Substitutions in a nanobody designed against a bacterial integrase

The starting design was a 117-residue nanobody, modelled against the helices and an intervening loop of a bacterial integrase, possibly a single domain of it.

Target sequence: MIDHESQFLDFIVHRGVGSKDVVASSPVSYISYLNSVAKLIGRDITPALLRNESDVLKIARCISGKRKPKTIQNYCTAMRQYADMVAAKGL

Starting nanobody: QVQLQESGGGLVQAGGSLRLSCAASGSTRTFGYNGWYRQAPGKQRELVAVIVRGYRTYADSVKGRFTISRDNAKNTVYLQMDSLRPEDTAVYYCNAGEPDDDEDGYWGQGTQVTVSS

Structure prediction before any mutation:
Amino acid sequence: MIDHESQFLDFIVHRGVGSKDVVASSPVSYISYLNSVAKLIGRDITPALLRNESDVLKIARCISGKRKPKTIQNYCTAMRQYADMVAAKGL
Amino acid sequence: QVQLQESGGGLVQAGGSLRLSCAASGSTRTFGYNGWYRQAPGKQRELVAVIVRGYRTYADSVKGRFTISRDNAKNTVYLQMDSLRPEDTAVYYCNAGEPDDDEDGYWGQGTQVTVSS
Repeated sequence: MIDHESQFLDFIVHRGVGSKDVVASSPVSYISYLNSVAKLIGRDITPALLRNESDVLKIARCISGKRKPKTIQNYCTAMRQYADMVAAKGL
Repeated sequence: QVQLQESGGGLVQAGGSLRLSCAASGSTRTFGYNGWYRQAPGKQRELVAVIVRGYRTYADSVKGRFTISRDNAKNTVYLQMDSLRPEDTAVYYCNAGEPDDDEDGYWGQGTQVTVSS
């Protein structure tokens, strides 16, 4: 599923998802999107999977066409937040 | 049909306390997440507090003043609001669902909280 799920939830809440009144998704939606990615690729979401933007784009290419483009964009947003957490926390 | 109903809103002086309740009907199961959001006039809805699989987190603006909790026997989620400020004035909405689901989950109709100075 999602490694460091509680840390990720705390990270995105404190990072101010919606802090500028631009809320694309709730924090729980980001967890849902990562779970959907994990199901599509058959792998758990881990720091090793999502280290940086390059990893996000690789996964986006793998799942491209399996969902609507807007859904893939939403998944990428969630994956970028996770990668940002990995980098910020040195995971 | 799952329905969420908020209660406990009202008018309170700054520094006061309120406890909001969110009762779920139409299901006896425990949801994988529960949350409270609020929307002030002219603003977007924002997260206040969420509990996911027992983990609780809060928006910075309410941390230390608000507490989310869940009573599984009553299928009810609470938001204890202490040290209320005029800027906490908003319609408060509860939310519940499963964190594994891309759907938005269930929402209540909202309860008004008004904090007077």

All structures and effects came from structure prediction, and binding was never measured. Numbering is sequential along each chain, not by an antibody scheme.

The binder's CDR2 covered target Glu5, Ser6, Leu9, Asp10 and Val13, while CDR3 hydrogen-bonded to target Ser32, Asn35, Ser36 and Tyr75. CDR1 rested on target Val28. In the framework, Leu47 lay against target Val13 and Pro27, and polar residues bonded to target His14, Val23 and Ser26. Each variant was built from and compared with the best design so far, called the reference.

1. Tyr33Lys and Arg53Gly replaced a binder ring resting on target Val28 and an arginine salt-bridged to target Glu5. The predicted effect was negative. The variant could not be placed reliably; losing either the packing or the charge pair may have been responsible.

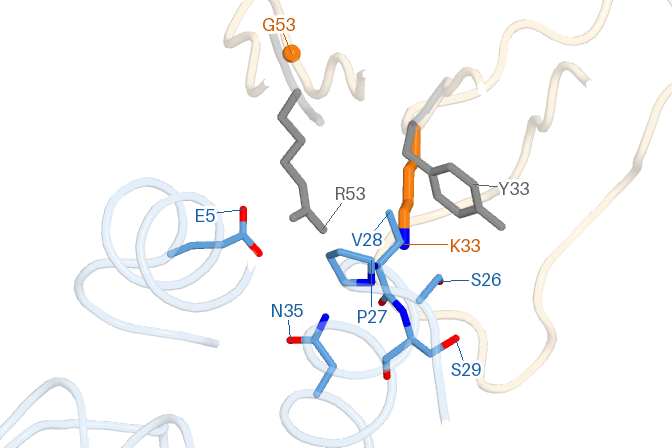
Arg53Gly and Tyr33Lys overlaid on the reference pose near target Glu5 and Val28, with old side chains gray, new ones orange and target residues blue. Only one of the repeated predictions is pictured each time, with dashes for its possible hydrogen bonds; the text counts only contacts that most of the models share.

2. Tyr55Pro removed a ring lying across target Ser6, Leu9 and Asp10, and Asp100Phe replaced a residue grazing target Ser32, Asn35 and Lys39. The pair was predicted to weaken binding. No dependable pose emerged, though proline may have distorted CDR2.

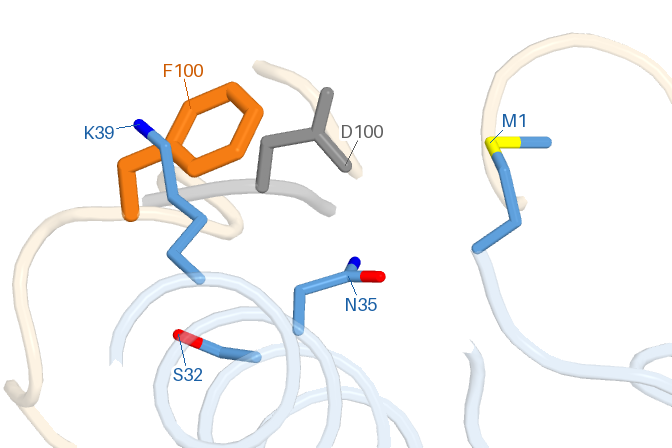
Asp100Phe beside target Ser32, Asn35 and Lys39.

3. Tyr33Asn and Arg53Phe changed the partners of target Val28 and Glu5, with a negative predicted effect. The binding geometry was uncertain, but phenylalanine cannot form a salt bridge, and asparagine offers little nonpolar surface.

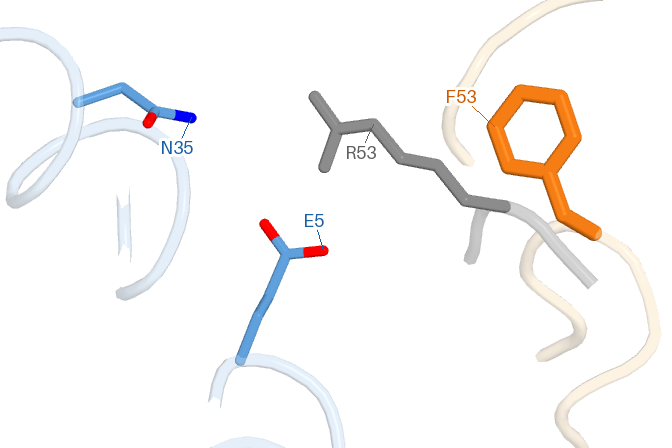
Arg53Phe overlaid on the reference pose, with target Glu5 and Asn35.

4. Tyr55Thr shortened the side chain over target Ser6, Leu9 and Asp10, while Asp102Pro replaced a hydrogen-bonding partner of target Ser32, Ser36 and Tyr75. Binding was predicted to weaken. Without a trustworthy pose, the cause remained open.

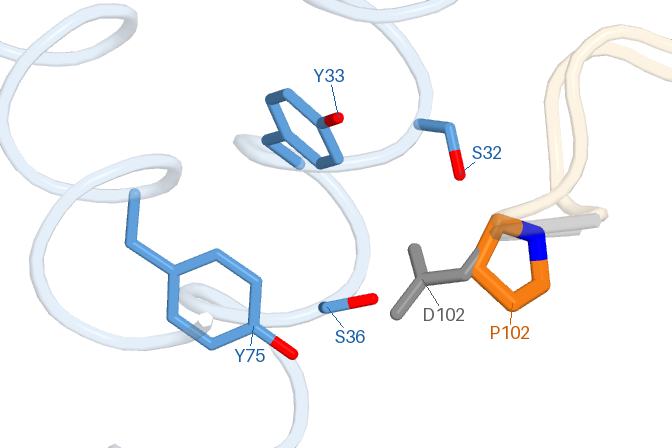
Asp102Pro among target Ser32, Tyr33, Ser36 and Tyr75.

5. Tyr55Trp enlarged the ring over target Ser6, Leu9 and Asp10; Thr57Ile replaced a threonine touching target Leu9 and Val13 and hydrogen-bonded to Asp10. The predicted effect was negative. The variant found no convincing placement, perhaps because two larger side chains crowded the helix.

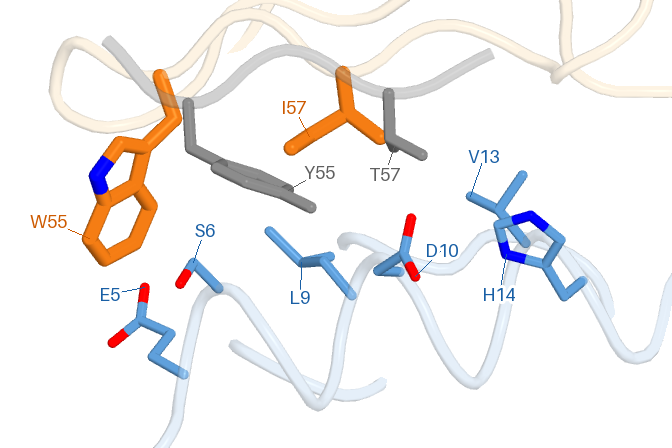
Tyr55Trp and Thr57Ile along target Ser6, Leu9, Asp10 and Val13.

6. Thr57Val changed the same threonine, and Asn34Trp a residue without stable target contact. Together they were predicted to strengthen binding, and the variant became the reference. Val57 gave up the hydrogen bond but packed against target Leu9, Asp10 and Val13. Binder Lys63 switched from target His14 to a salt bridge with Asp10, and binder Tyr55 bonded to target Glu5. Valine, nonpolar and threonine-sized, plausibly suited this patch, although Trp34 may have helped without a lasting contact.

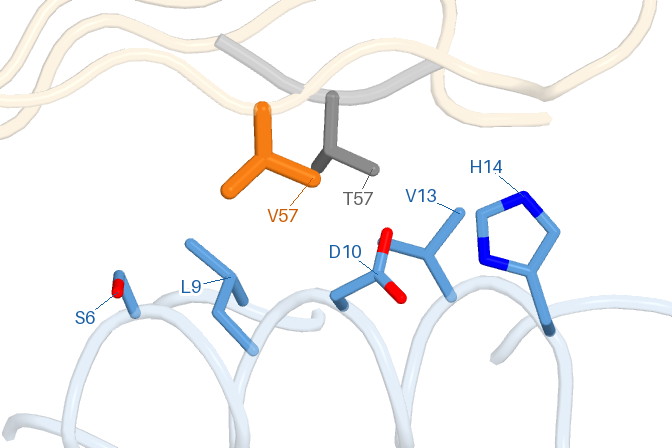
Thr57Val facing target Leu9, Asp10 and Val13.

7. Glu98Asp shortened a residue brushing target Ser32, and Pro99Leu replaced one whose backbone bonded to target Ser32 and Asn35. The predicted effect was positive, and both were carried forward. Leu99 kept those bonds and added packing against target Ile31, while Asp98 stayed marginal. The new hydrophobic contact was a likely contributor, but was not tested alone.

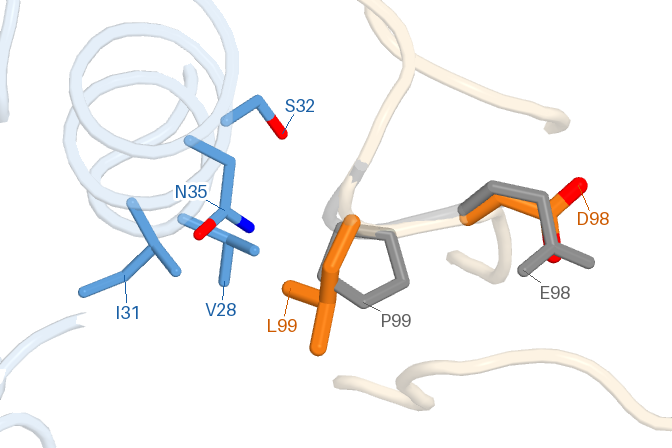
Pro99Leu and Glu98Asp near target Ile31, Ser32 and Asn35.

8. Arg53Asn altered the salt-bridge partner of target Glu5, and Asp104Arg a residue skimming target Ser26 and Ser29. This variant was predicted to weaken binding. Asn53 held Glu5 by a hydrogen bond only, Arg104 made no lasting contact, and CDR3 lost bonds to target Ser32 and Ser36. Giving up the charge pair probably contributed.

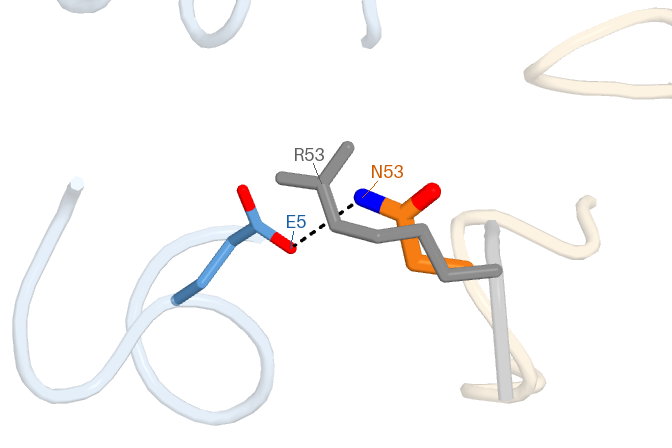
Arg53Asn opposite target Glu5.

9. Tyr55Thr and Asp102Pro were applied to the current reference, where Tyr55 touched target Glu5, Ser6 and Leu9, and Asp102 engaged target Tyr33, Ser36 and Tyr75. Their predicted effect was negative. Thr55 reached only target Ser6, and Pro102 only target Ser32, suggesting that the smaller combined footprint was costly.

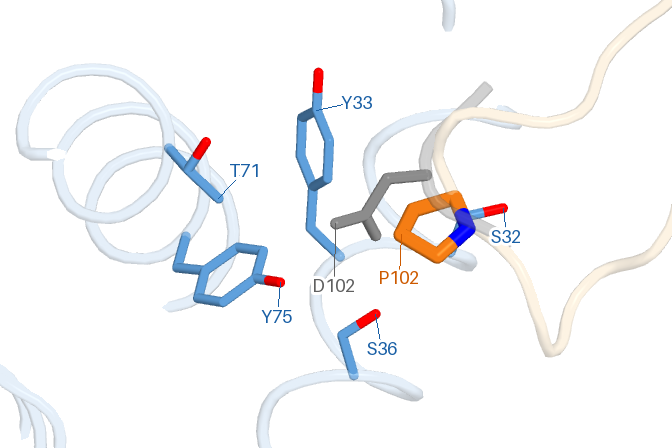
Asp102Pro with target Ser32, Tyr33, Ser36 and Tyr75.

10. Tyr33Gly removed the binder ring on target Val28, and Asp100Tyr replaced an aspartate by then salt-bridged to target Lys39. Binding was predicted to strengthen, making this the reference. Tyr100 lay against target Asn35, and Gly33 scarcely reached Val28. Binder Asp102 gained a salt bridge to target Arg67, while binder Tyr55 left target Glu5 and Leu9. The new ring or a resettling of the interface could have explained the gain.

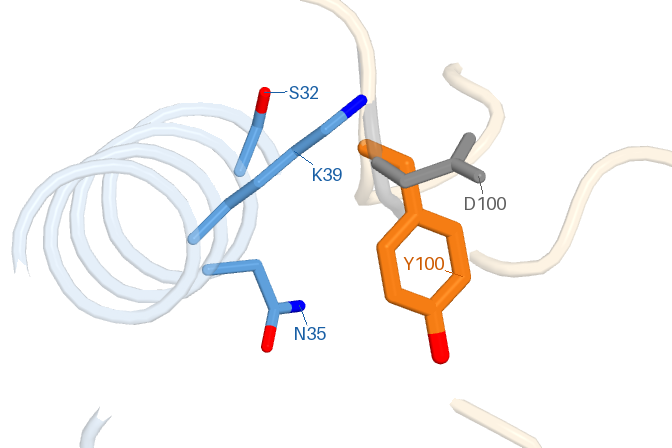
Asp100Tyr beside target Ser32, Asn35 and Lys39.

11. Thr28Asp changed a residue with no persistent contact, and Asp102Pro one bonded to target Ser36, Arg67 and Tyr75. The predicted effect was positive, and both were kept. Pro102 rested on target Ser32 and Tyr33, while binder Tyr37 and Leu47 gained contacts with the target's Gly18–Ser19 loop. Proline may have stiffened CDR3 usefully. Its different showing in variants 4 and 9 could have reflected Tyr55Thr or the earlier backgrounds, and Asp28 may also have mattered.

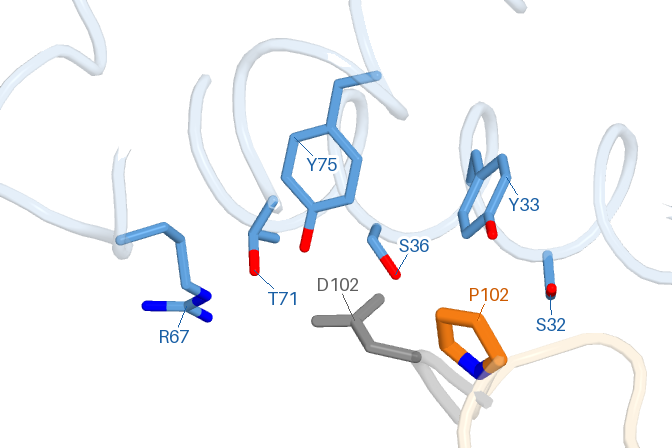
Asp102Pro near target Ser32, Tyr33, Arg67 and Tyr75.

12. Gly32Asn and Gly54Thr added side chains at two positions lacking stable target contact. They were predicted to weaken binding. Neither engaged the target, and the contacts with its Gly18–Ser19 loop disappeared. The glycines may have permitted backbone shapes that larger residues disfavor.

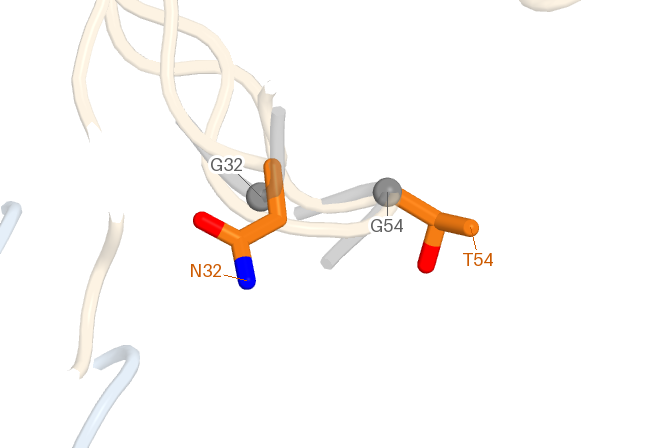
Gly32Asn and Gly54Thr, with no target residue near enough to draw.

13. Arg53Tyr and Tyr100Asn replaced the salt-bridge partner of target Glu5 and the ring on target Asn35. The predicted effect was strongly negative. No reliable pose remained, possibly because CDR2 and CDR3 each lost an anchor.

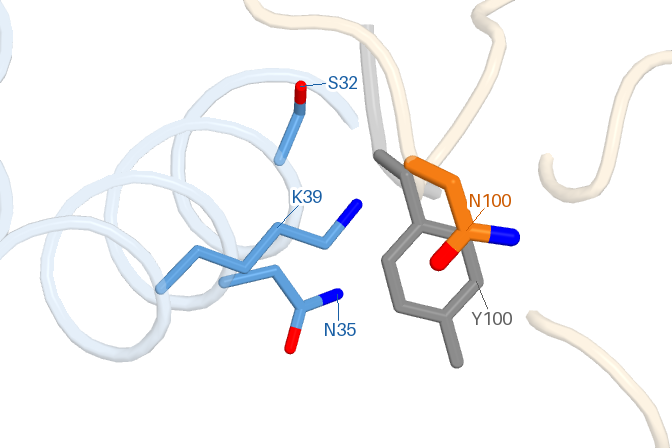
Tyr100Asn beside target Ser32, Asn35 and Lys39.

14. Arg56Thr and Gly105Thr altered residues without lasting target contacts. The predicted effect was about neutral, and the reference stood. Thr105 grazed target Ser29. The contacts with target Gly18 and Ser19 vanished here too, suggesting that they contributed little.

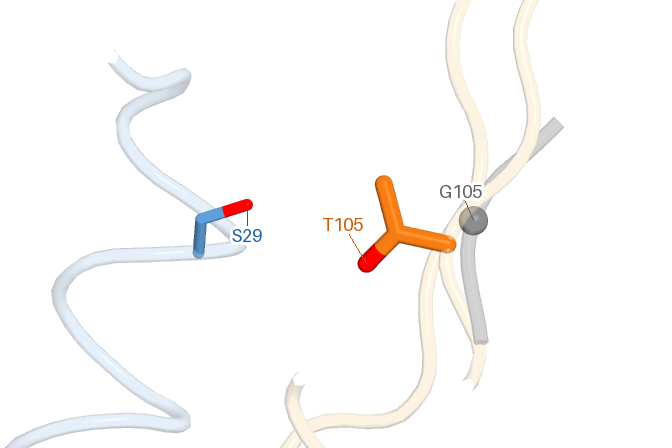
Gly105Thr next to target Ser29.

15. Gly32Asn was paired with Glu103Asp; neither original residue touched the target consistently. Binding was predicted to weaken. Neither replacement engaged the target, and contact shifts elsewhere offered no clear explanation. Gly32Asn, shared with variant 12, was a plausible but unproven cause.

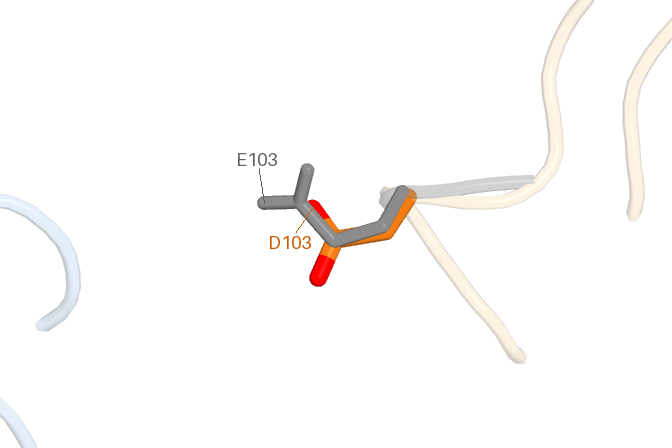
Glu103Asp, with no target residue within drawing range.

16. Gly33Asn and Gly97Arg replaced two glycines in faint contact with target Val28. The pair was predicted to weaken binding greatly. The complex could not be modelled with confidence, and there may have been too little room for the added side chains.

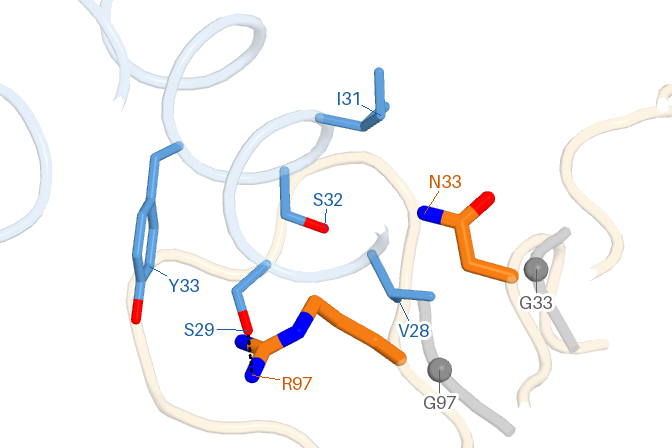
Gly97Arg and Gly33Asn near target Val28, Ser29, Ile31 and Ser32.

17. Tyr55Trp and Tyr100Lys exchanged the rings on target Ser6 and Asn35. A large negative effect was predicted. Trp55 still touched only Ser6, while Lys100 left Asn35 and merely brushed target Ser32 and Ser36. The contacts with target Gly18 and Ser19 were also lost. Reduced packing or repulsion from target Lys39 may have disfavored lysine, though tryptophan's bulk could not be excluded.

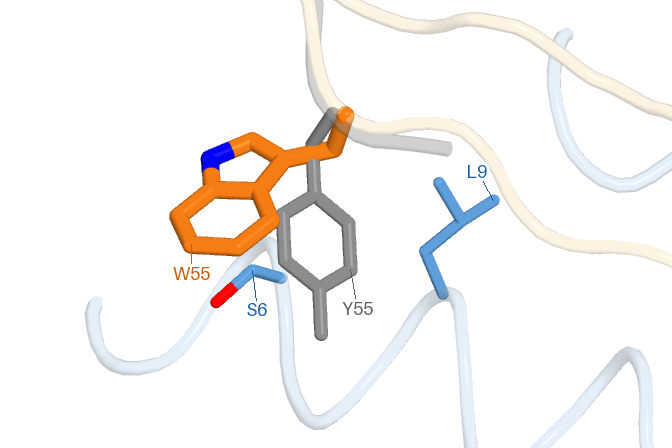
Tyr55Trp over target Ser6 and Leu9.

The best design was variant 11, which carried Thr28Asp, Tyr33Gly, Asn34Trp, Thr57Val, Glu98Asp, Pro99Leu, Asp100Tyr and Asp102Pro. Their combined predicted effect relative to the start was strongly positive, and the interface was modelled with confidence.

Final nanobody: QVQLQESGGGLVQAGGSLRLSCAASGSDRTFGGWGWYRQAPGKQRELVAVIVRGYRVYADSVKGRFTISRDNAKNTVYLQMDSLRPEDTAVYYCNAGDLYDPEDGYWGQGTQVTVSS

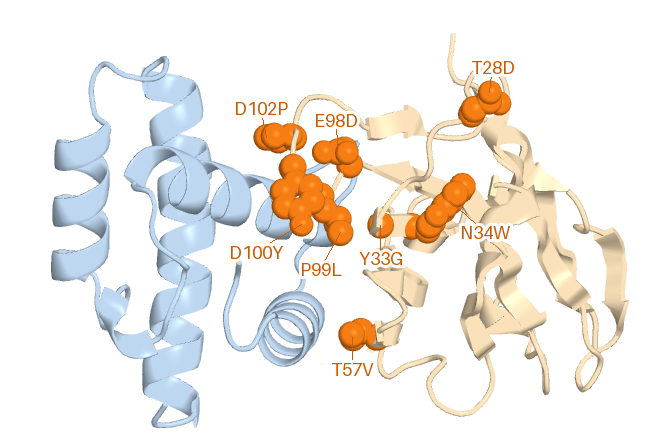
The final complex, with the target pale blue, the binder pale orange and side chains differing from the start as orange spheres.

Overall, the predictions favored a binder that gripped two helical patches, although paired substitutions left individual contributions uncertain. On the first, they favored compact nonpolar side chains (Leu47, Val50, Val52 and Val57) over target Leu9 and Val13. Around these sat a positive Arg53 at target Glu5, Tyr55 on target Ser6, and Asp60 hydrogen-bonded to target His14. On the second, they favored packing from CDR3: aliphatic Leu99 on target Ile31, aromatic Tyr100 on target Asn35, and rigid Pro102 on target Ser32 and Tyr33. They disfavored variants that replaced binder Arg53 or Tyr55, put asparagine or lysine at binder position 100, or added side chains to the final design's glycines at 32, 33, 54 and 97.